# Fitting a minibinder to an actinomycete transcriptional regulator

The surface covered by this binder lies near the C-terminal end of the target, a transcriptional regulator from Actinomycetes. A helix and a neighboring pair of strands present hydrophobic side chains flanked by acidic ones. All structures here are modeled, so every effect on binding is a prediction and not a measurement.

Target sequence: MLSTLALAALARPLRLNEDDCDLLFRLAGNEPPGADRIAMVVRASVLRLVLDRMVDLPALVLSAKSDVLAWNPMAAALLGDFSRWPPARRNIVWQAFLGNGPNRVVLAPEDIDTITATWVASLHAARARYPADPGLQRLITELRTGSPRFERLWAERRAGHLRNTRKIIDHPDLGCLILDCDTLLVPDSDQTVVVYSAAPGTSEAGALELLRVTGTEQFTDLRP

Starting binder, 93 residues: GIRELFREVMRLLARLFAELQRRRGRFRPRWRGDGDDIDVEYDDDVDEDDVEDIVEALRLARRIRRAKRRGELDEDELEDYRRRLEAILRRRA

This is the structural model for those sequences.
């Protein structure tokens, strides 16, 4: 029966990577260090693979509290370059309720209540799983004090689930794009992959291809 | 204005790419540096007229993107690009 401190003290001399450390702690009957905190780095190798290999579709990884942790060039071309925001502001919910910069994702008036209720419900779920996470506590406090609309939805605790939904993107170069948006939950990490797509042969699919061949170079136009 | 014309040209490009995606065979374009040079690999069953149209579309897209990034968009050039893209789309209809 090894304590958490004893297990952590073994991980460094044995040169264990993070996955090996997690396995060691689970085999010893302990939770890995930081299991009560929201992961702020991409944890699963499959999420990294999806981002690195899915070059044709916009894709991003969200934390359990909806921080944008990683994105591929297509996501940047479609949604904007997330690296222009400080990491503390790379949060989809924060930007939707409190952001004052451009937001390409447009909520149709008939969908606003359902979509925002779904985002608020995801933060309730995150709080239930990670009640002591300081970043989550700060995010919720900022949203509740800064947005009367968020506070109302938070207090209502409505479940509004839109899964595999269509999203409206107001693209500065291409105008209005209506895309399919699919969310994949990866077990063990509480992180999600969000993927945008369009049916082959549609004007939206053509728009995504145009972004692929031109838009991704905007972030690396000094590439050797 | 020029912003509306730019968006119209980009939508025509998107329509052309969508049309070409529906054709037989596959195109594998590659830029040969930062200019207009482009190599297109394609399957044996691809129509050579489709190759010419995809090459034209890719070259126009890169020119427009570069001009926009540099703040050098020109209304007369965009009108020319719009007419060329419309002509391609009409031939393919």
């Amino acid at each position: 029966m090894l304590s958490t401190l004893a297990l952590a003290a073994l991980a460094r001399p044995l040169r264990l990577n993070e996955d090996d450390c997690d396995l060691l702690f689970r085999l010893a009957g302990n939770e890995p260090p930081g299991a009560d905190r929201i992961a702020m780095v991409v944890r699963a190798s499959v999420l990294r693979l999806v981002l690195d290999r899915m070059v044709d579709l916009p894709a991003l990884v969200l934390s359990a509290k909806s921080d944008v942790l990683a994105w591929n060039p297509m996501a940047a071309a479609l949604l904007g370059d997330f690296s222009r925001w400080p990491p503390a502001r790379r949060n989809i919910v924060w930007q939707a309720f409190l952001g004052n910069g451009p937001n390409r994702v447009v909520l149709a008036p008939e969908d606003i209540d359902t979509i925002t209720a779904t985002w608020v419900a995801s933060l309730h779920a995150a709080r239930a799983r990670y009640p002591a996470d300081p970043g989550l506590q700060r995010l919720i406090t900022e949203l509740r004090t800064g947005s009367p609309r968020f506070e109302r939805l938070w207090a209502e605790r409505r479940a509004g689930h839109l899964r595999n939904t269509r999203k409206i993107i107001d693209h500065p170069d291409l105008g209005c794009l209506i895309l399919d948006c699919d969310t994949l939950l990866v077990p063990d990490s509480d992180q999600t992959v969000v993927v945008y797509s369009a049916a082959p042969g549609t004007s939206e699919a053509g728009a995504l291809e145009l972004l692929r061949v031109t838009g991704t170079e905007q972030f690396t136009d000094l590439r050797p | 204005g020029i912003r509306e014309l730019f968006r119209e040209v980009m939508r025509l490009l998107a329509r052309l790419f969508a049309e070409l995606q529906r054709r037989r065979g596959r195109f594998r374009p590659r830029w040969r540096g930062d200019g207009d040079d482009i190599d297109v690999e394609y399957d044996d069953d691809v129509d050579e007229d489709d190759v010419e149209d995809i090459v034209e579309a890719l070259r126009l897209a890169r020119r427009i993107r570069r001009a926009k990034r540099r703040g050098e968009l020109d209304e007369d050039e965009l009108e020319d690009y719009r007419r060329r893209l419309e002509a391609i789309l009409r031939r393919r209809a």

The binder's first helix runs from the target's Pro172 across Leu174 and Leu210 to Gly201. Its second helix meets Val213 and offers positive charges to Asp173 and Glu217. Throughout, Asp56 and residues numbered 170 or higher belong to the target, and all others to the binder. Each round starts from the best design so far.

## Phenylalanine 17 to methionine, tryptophan 31 to phenylalanine

Phe17, in the first helix, rests on the target's Gly206, Glu209 and Leu210, while Trp31, in a loop, grazes Val213 and Glu217. The predicted verdict is stabilizing for binding, and both mutations are kept. Met17 retains the same partners, Phe31 settles on Val213, and Pro29 gains a backbone hydrogen bond to Arg212. A flexible chain and a smaller ring may let the binder seat more snugly.

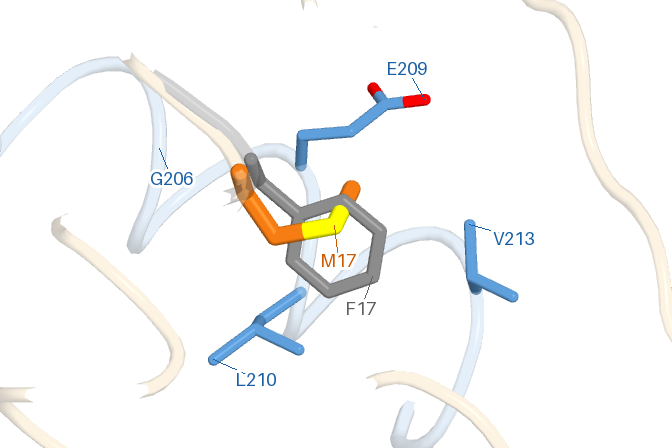
Phenylalanine 17 to methionine near Gly206, Glu209 and Leu210, with the old side chain gray, the new one orange and target residues blue. These views use one predicted model apiece and draw its polar contacts as dashes; a bond that most other predictions lack is treated as absent in the text.

## Alanine 18 to leucine, arginine 65 to glutamate

Ala18 skims the target around Gly201 and Gly206. Arg65, in the second helix, forms a salt bridge with Asp173 and a hydrogen bond to Thr214. According to the prediction, these mutations make the binder far worse at holding the target. No reliable pose emerges. Glutamate probably repels Asp173, and leucine may be too bulky for so close an approach.

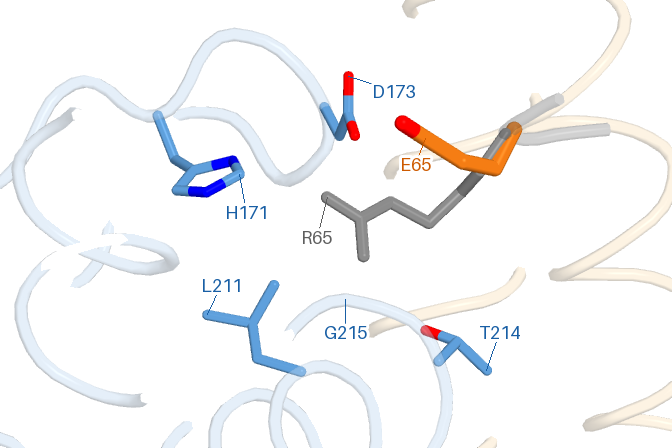
Arginine 65 to glutamate near Asp173 and Thr214, overlaid on the earlier design's pose.

## Arginine 24 to glycine, isoleucine 38 to valine

Neither Arg24, in the first helix, nor Ile38, in a loop, contacts the target consistently. With this pair under evaluation, the modeled binder is much looser and has no dependable pose. Contacts do not explain this, though glycine may weaken the helix here.

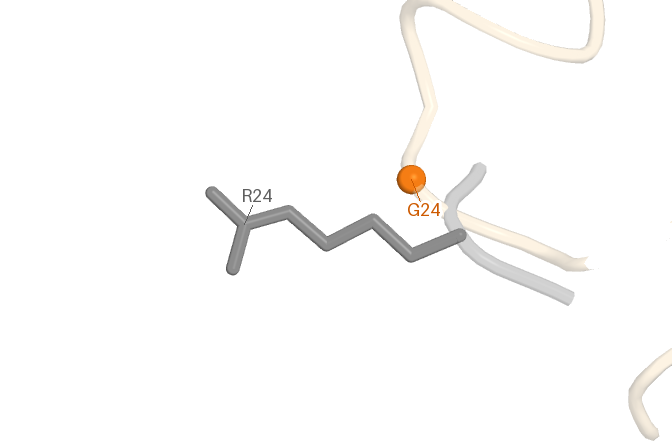
Arginine 24 to glycine, with no target residue close enough to draw.

## Arginine 62 to asparagine, arginine 65 to histidine

These second-helix arginines pair with the target's Glu217 and Asp173, respectively. Replacing them yields a far looser binder in the prediction. Its placement becomes uncertain, probably because the shorter, largely uncharged side chains cannot sustain the salt bridges.

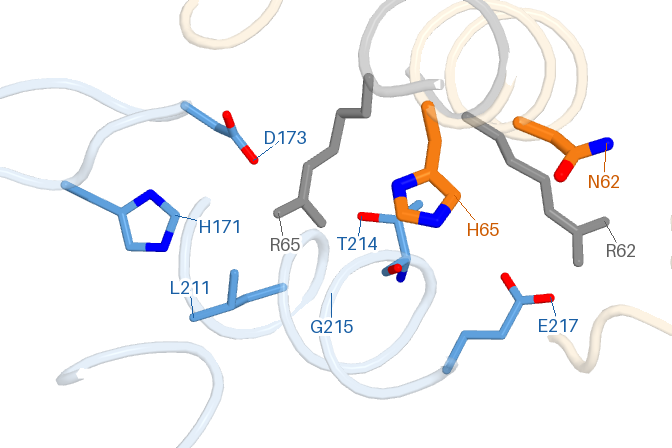
Arginine 62 to asparagine and arginine 65 to histidine near Asp173, Thr214 and Glu217.

## Methionine 10 to glutamine, glutamine 21 to isoleucine

In the first helix, Met10 lies against Asp173 and Leu174, and Gln21 hydrogen-bonds to Glu209. The computed verdict is strongly destabilizing for binding. Gln10 loses Leu174, Ile21 touches Glu209 without a hydrogen bond, and Met17 leaves Leu210. Each position seems to have received the opposite polarity to the one its partner favors.

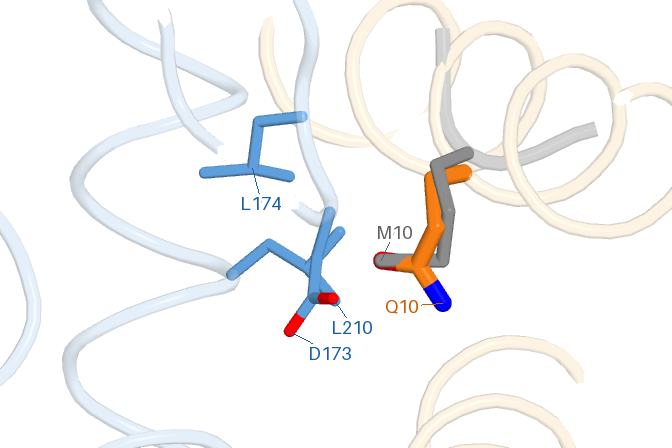
Methionine 10 to glutamine near Asp173, Leu174 and Leu210.

## Alanine 18 to glycine, alanine 57 to leucine

Ala18 lightly touches the target near Gly201, while Ala57, in the second helix, has no regular partner. The prediction makes the mutated binder better at holding the target, and both mutations carry forward. Gly18 still only skims the surface, and Leu57 stays clear. Elsewhere, Met10 reaches Leu210, Arg11 meets Leu174 and Arg28 pairs with Glu209, although Arg65 loses its bridge to Asp173. Glycine may allow a closer fit, or leucine may steady the fold.

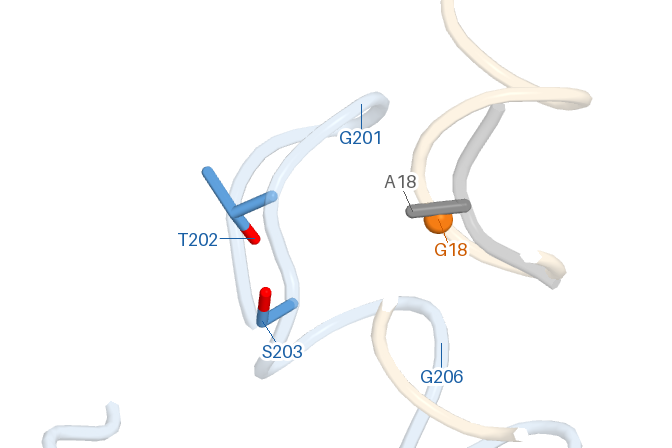
Alanine 18 to glycine near Gly201, Thr202, Ser203 and Gly206.

## Arginine 11 to leucine, arginine 28 to isoleucine

Arg11 lies on Leu174 and hydrogen-bonds to its backbone. From the loop, Arg28 forms salt bridges with the target's Asp56 and Glu209, despite the like charge of nearby Arg212. Evaluated together, the mutations give a much looser predicted binder. Leu11 merely brushes Leu174, and Ile28 brushes Arg212. The lost polar bonds apparently outweigh any relief from repulsion.

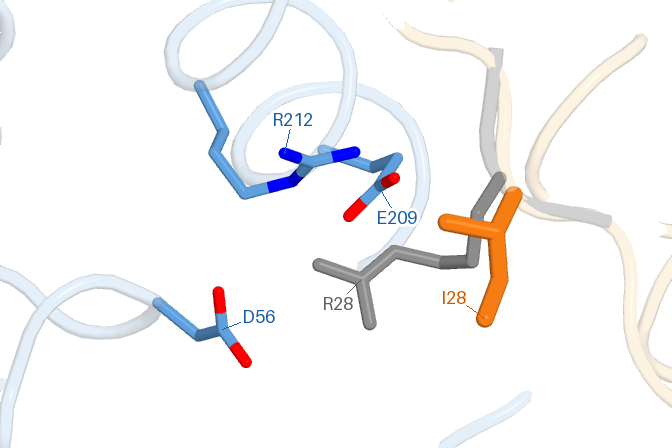
Arginine 28 to isoleucine near Asp56, Glu209 and Arg212.

## Methionine 10 to isoleucine, arginine 66 to tyrosine

Met10 sits against Leu174 and Leu210, and Arg66, in the second helix, pairs with Glu217. Applied to this binder, the mutations yield far weaker predicted binding. No trustworthy pose remains. Tyrosine removes a favorable charge, and branched isoleucine may lack methionine's reach.

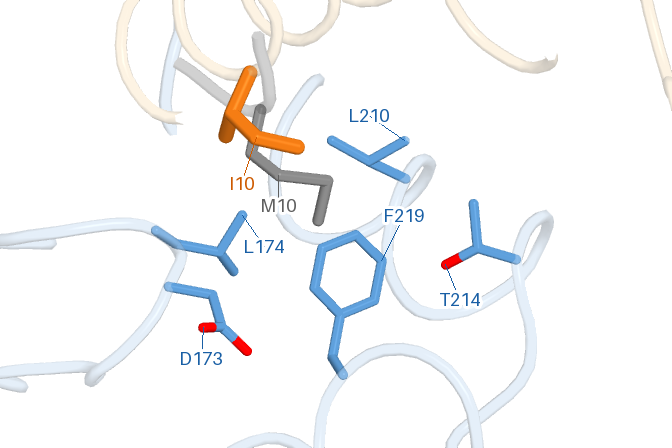
Methionine 10 to isoleucine near Leu174 and Leu210.

## Phenylalanine 6 to threonine, alanine 14 to methionine

In the first helix, Phe6 leans on Asp173 and Ala14 on Ala207. The modeled effect is strongly destabilizing for binding. Thr6 keeps its partner, and Met14 adds Leu174 and Gly206, but Arg11 no longer lies on Leu174. More contact need not mean better fit: methionine may crowd the helix, while threonine covers less surface than the ring.

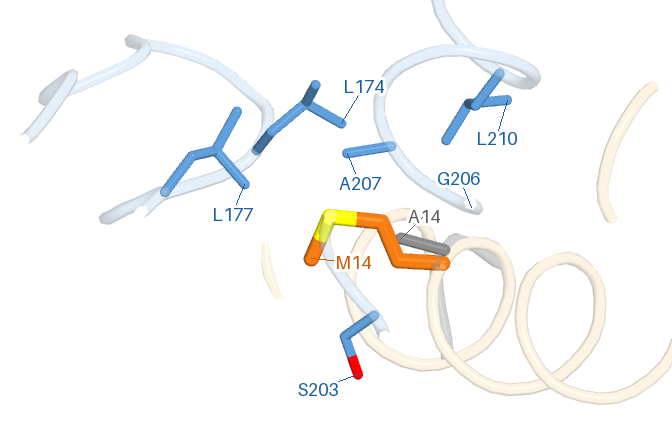
Alanine 14 to methionine near Leu174, Gly206 and Ala207.

## Arginine 22 to tyrosine, arginine 69 to histidine

Arg22, in the first helix, touches Gly201. Arg69, in the second, touches Gln218 and pairs with Asp221. According to the prediction, the variant is about as good at holding the target, and it is not adopted. Tyr22 keeps Gly201, while His69 shifts to Phe219. The Asp221 bridge appears dispensable, or the new packing offsets its loss.

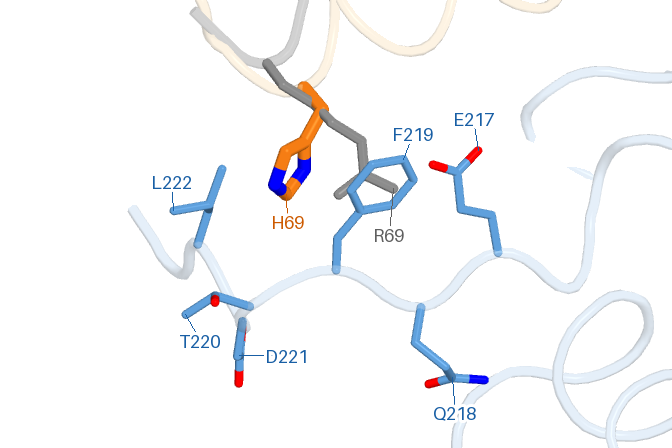
Arginine 69 to histidine near Gln218, Phe219 and Asp221.

## Phenylalanine 27 to alanine, arginine 62 to phenylalanine

Phe27, in the loop, grazes Glu209, and Arg62 pairs with Glu217. On evaluation, this variant is predicted to bind far more loosely. It finds no convincing pose, as in the earlier round that removed Arg62, suggesting that this charge matters.

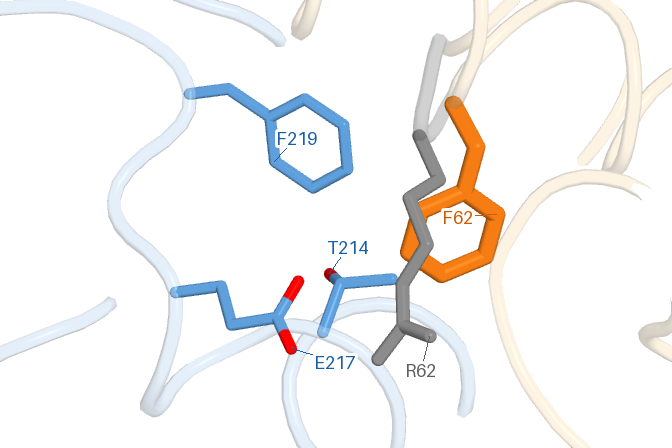
Arginine 62 to phenylalanine near Thr214, Glu217 and Phe219.

## Phenylalanine 27 to alanine, phenylalanine 31 to isoleucine

Phe27, at the edge of Glu209, now changes alongside Phe31, which covers Val213. The pair yields a looser modeled binder. Ala27 falls out of contact, and Ile31 keeps Val213, but Pro29 loses it. The loop may need its rings to hold its shape. This milder loss also points to the Arg62 mutation as the larger problem in the previous round.

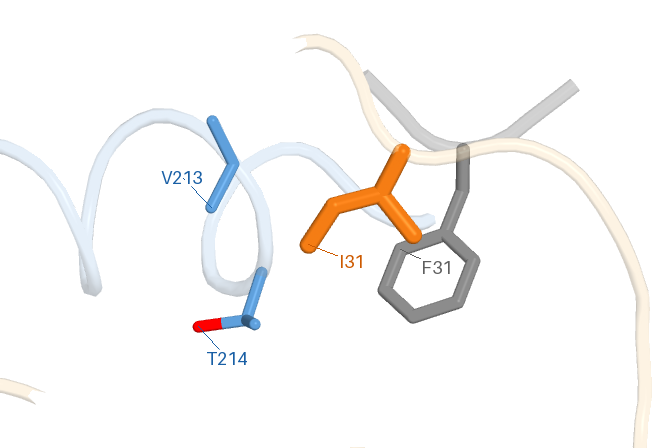
Phenylalanine 31 to isoleucine near Val213 and Thr214.

## Arginine 7 to glutamate, methionine 10 to tryptophan

Arg7 hydrogen-bonds to the backbone of Pro172 and touches Asp173, while Met10 contacts Leu174 and Leu210. The predicted verdict is severely destabilizing for binding. The binder has no well-defined position. Glutamate brings negative charge to an acidic loop, and tryptophan may overfill methionine's space.

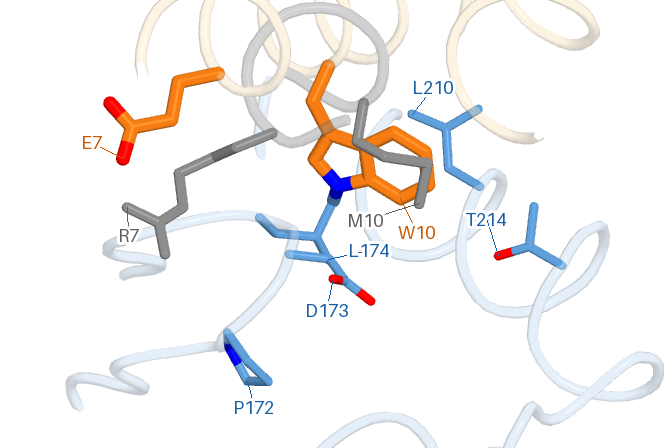
Arginine 7 to glutamate and methionine 10 to tryptophan near Pro172, Asp173, Leu174 and Leu210.

## Arginine 7 to isoleucine, leucine 58 to lysine

Arg7 bonds to the Pro172 backbone, and Leu58, in the second helix, lightly touches Leu210, Val213 and Thr214. The prediction leaves this variant worse at holding the target. Ile7 cannot make the hydrogen bond. Lys58 pairs with Glu209 but approaches the positive Arg212, and Arg28 loses its bridges to Asp56 and Glu209. The new charge may simply displace an existing one.

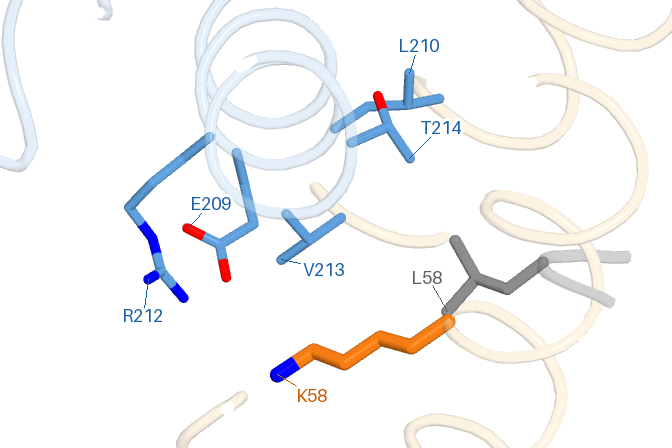
Leucine 58 to lysine near Glu209, Arg212 and Val213.

## Glutamate 19 to serine, phenylalanine 31 to asparagine

Glu19, in the first helix, brushes Gly201, and Phe31 rests on Val213. When these mutations are evaluated, the computed binder is much looser. Ser19 still brushes Gly201, but Asn31 makes only glancing contact with Val213 and Glu217, and Arg28 loses Glu209. A small polar amide is probably a poor cover for valine.

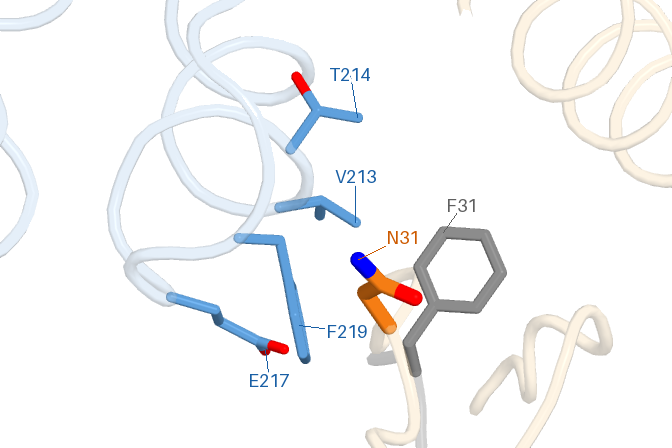
Phenylalanine 31 to asparagine near Val213 and Glu217.

## Arginine 24 to alanine, isoleucine 64 to leucine

Arg24 and Ile64, in the first and second helices, have no lasting target contact. Mutating them yields a tighter predicted binder, which becomes the best design so far. Neither new residue engages the target. Arg7, however, gains a salt bridge with Asp170 and a hydrogen bond to the His171 backbone, while Met10 loses Leu210. The benefit is presumably indirect: alanine favors helices far more than the glycine tried at 24, and leucine suits them better than isoleucine.

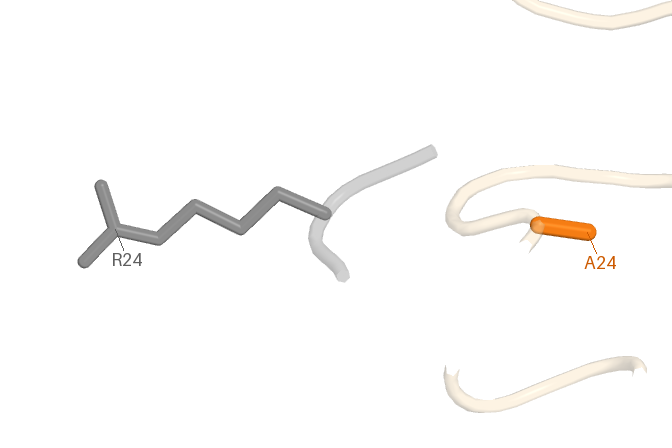
Arginine 24 to alanine, with the old binder overlaid on the new pose and no target residue close enough to draw.

## Isoleucine 38 to valine, alanine 61 to leucine

Ile38 has no consistent target partner, and Ala61, in the second helix, skims Leu210 and Thr214. The computed effect is destabilizing for binding. Leu61 only grazes Leu210 and Val213, while Leu58 loses Val213 and Arg62 stops packing against Thr214. The added bulk may nudge the helix away. Val38 makes no contact, but it has now appeared in two weaker variants and may contribute.

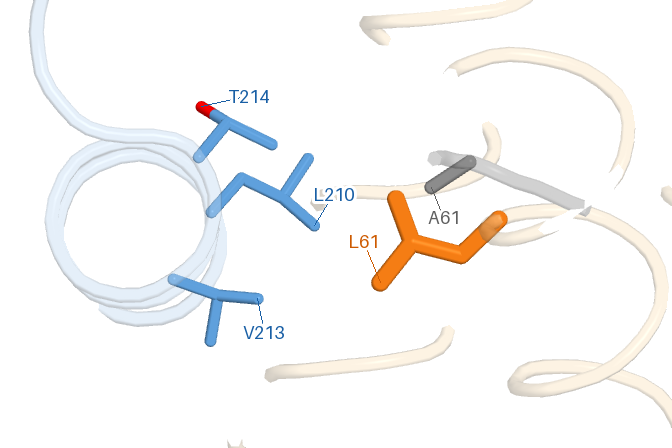
Alanine 61 to leucine near Leu210, Val213 and Thr214, with the old binder overlaid on the new pose.

## Leucine 13 to alanine, arginine 92 to glutamine

Leu13, in the first helix, just reaches Leu210, and Arg92, in the third, has no steady partner. According to the prediction, the variant is essentially no better or worse at holding the target, so it is set aside. Ala13 still grazes Leu210, and Arg7 loses its His171 hydrogen bond. Neither original side chain seems to contribute much.

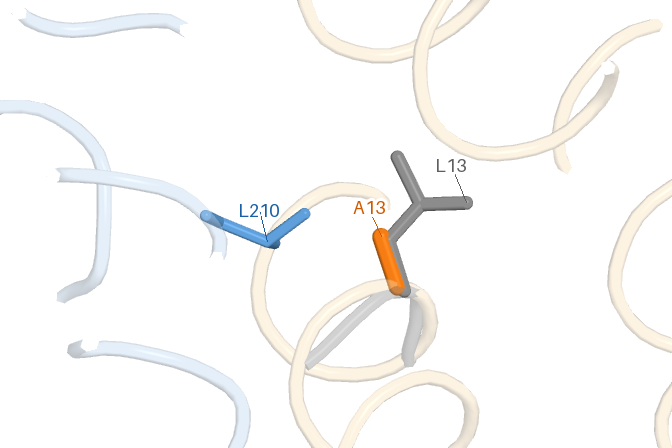
Leucine 13 to alanine near Leu210.

## What the target wants from a binder

The best design carries Met17, Gly18, Ala24, Phe31, Leu57 and Leu64. It has a confidently modeled interface and is predicted to bind far better than the starting binder.

Final sequence: GIRELFREVMRLLARLMGELQRRAGRFRPRFRGDGDDIDVEYDDDVDEDDVEDIVELLRLARRLRRAKRRGELDEDELEDYRRRLEAILRRRA

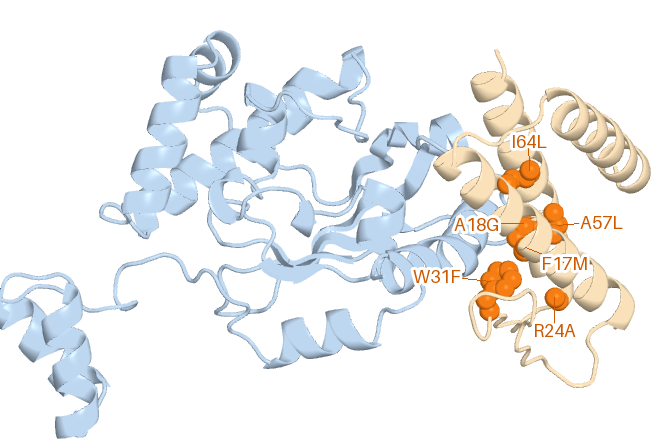
The final complex, with the target pale blue, the binder pale orange and side chains that differ from the start as orange spheres.

Because mutations came in pairs, preferences at single positions remain inferences. The predictions favor a hydrophobic center, with the binder's Met10 on the target's Leu174, Met17 on Leu210, and Phe31 and Leu58 on Val213. They favor small residues at 14, 18 and 61, where the binder's helices approach the target closely.

Around that center, they favor long, positive side chains: Arg7 for Asp170, Arg28 for Asp56, Arg65 and Lys68 for Asp173, and Arg62 and Arg66 for Glu217. Gln21 supplies a hydrogen bond to Glu209, and Arg11 appears worth keeping. Away from the interface, helix-friendly residues at 24, 57 and 64 may help, while 13, 22, 69 and 92 seem tolerant.

The predictions disfavor acidic residues facing the Asp173 loop, loss of the arginines beside Glu217, polar replacements in the hydrophobic center, and extra bulk where the surfaces already meet.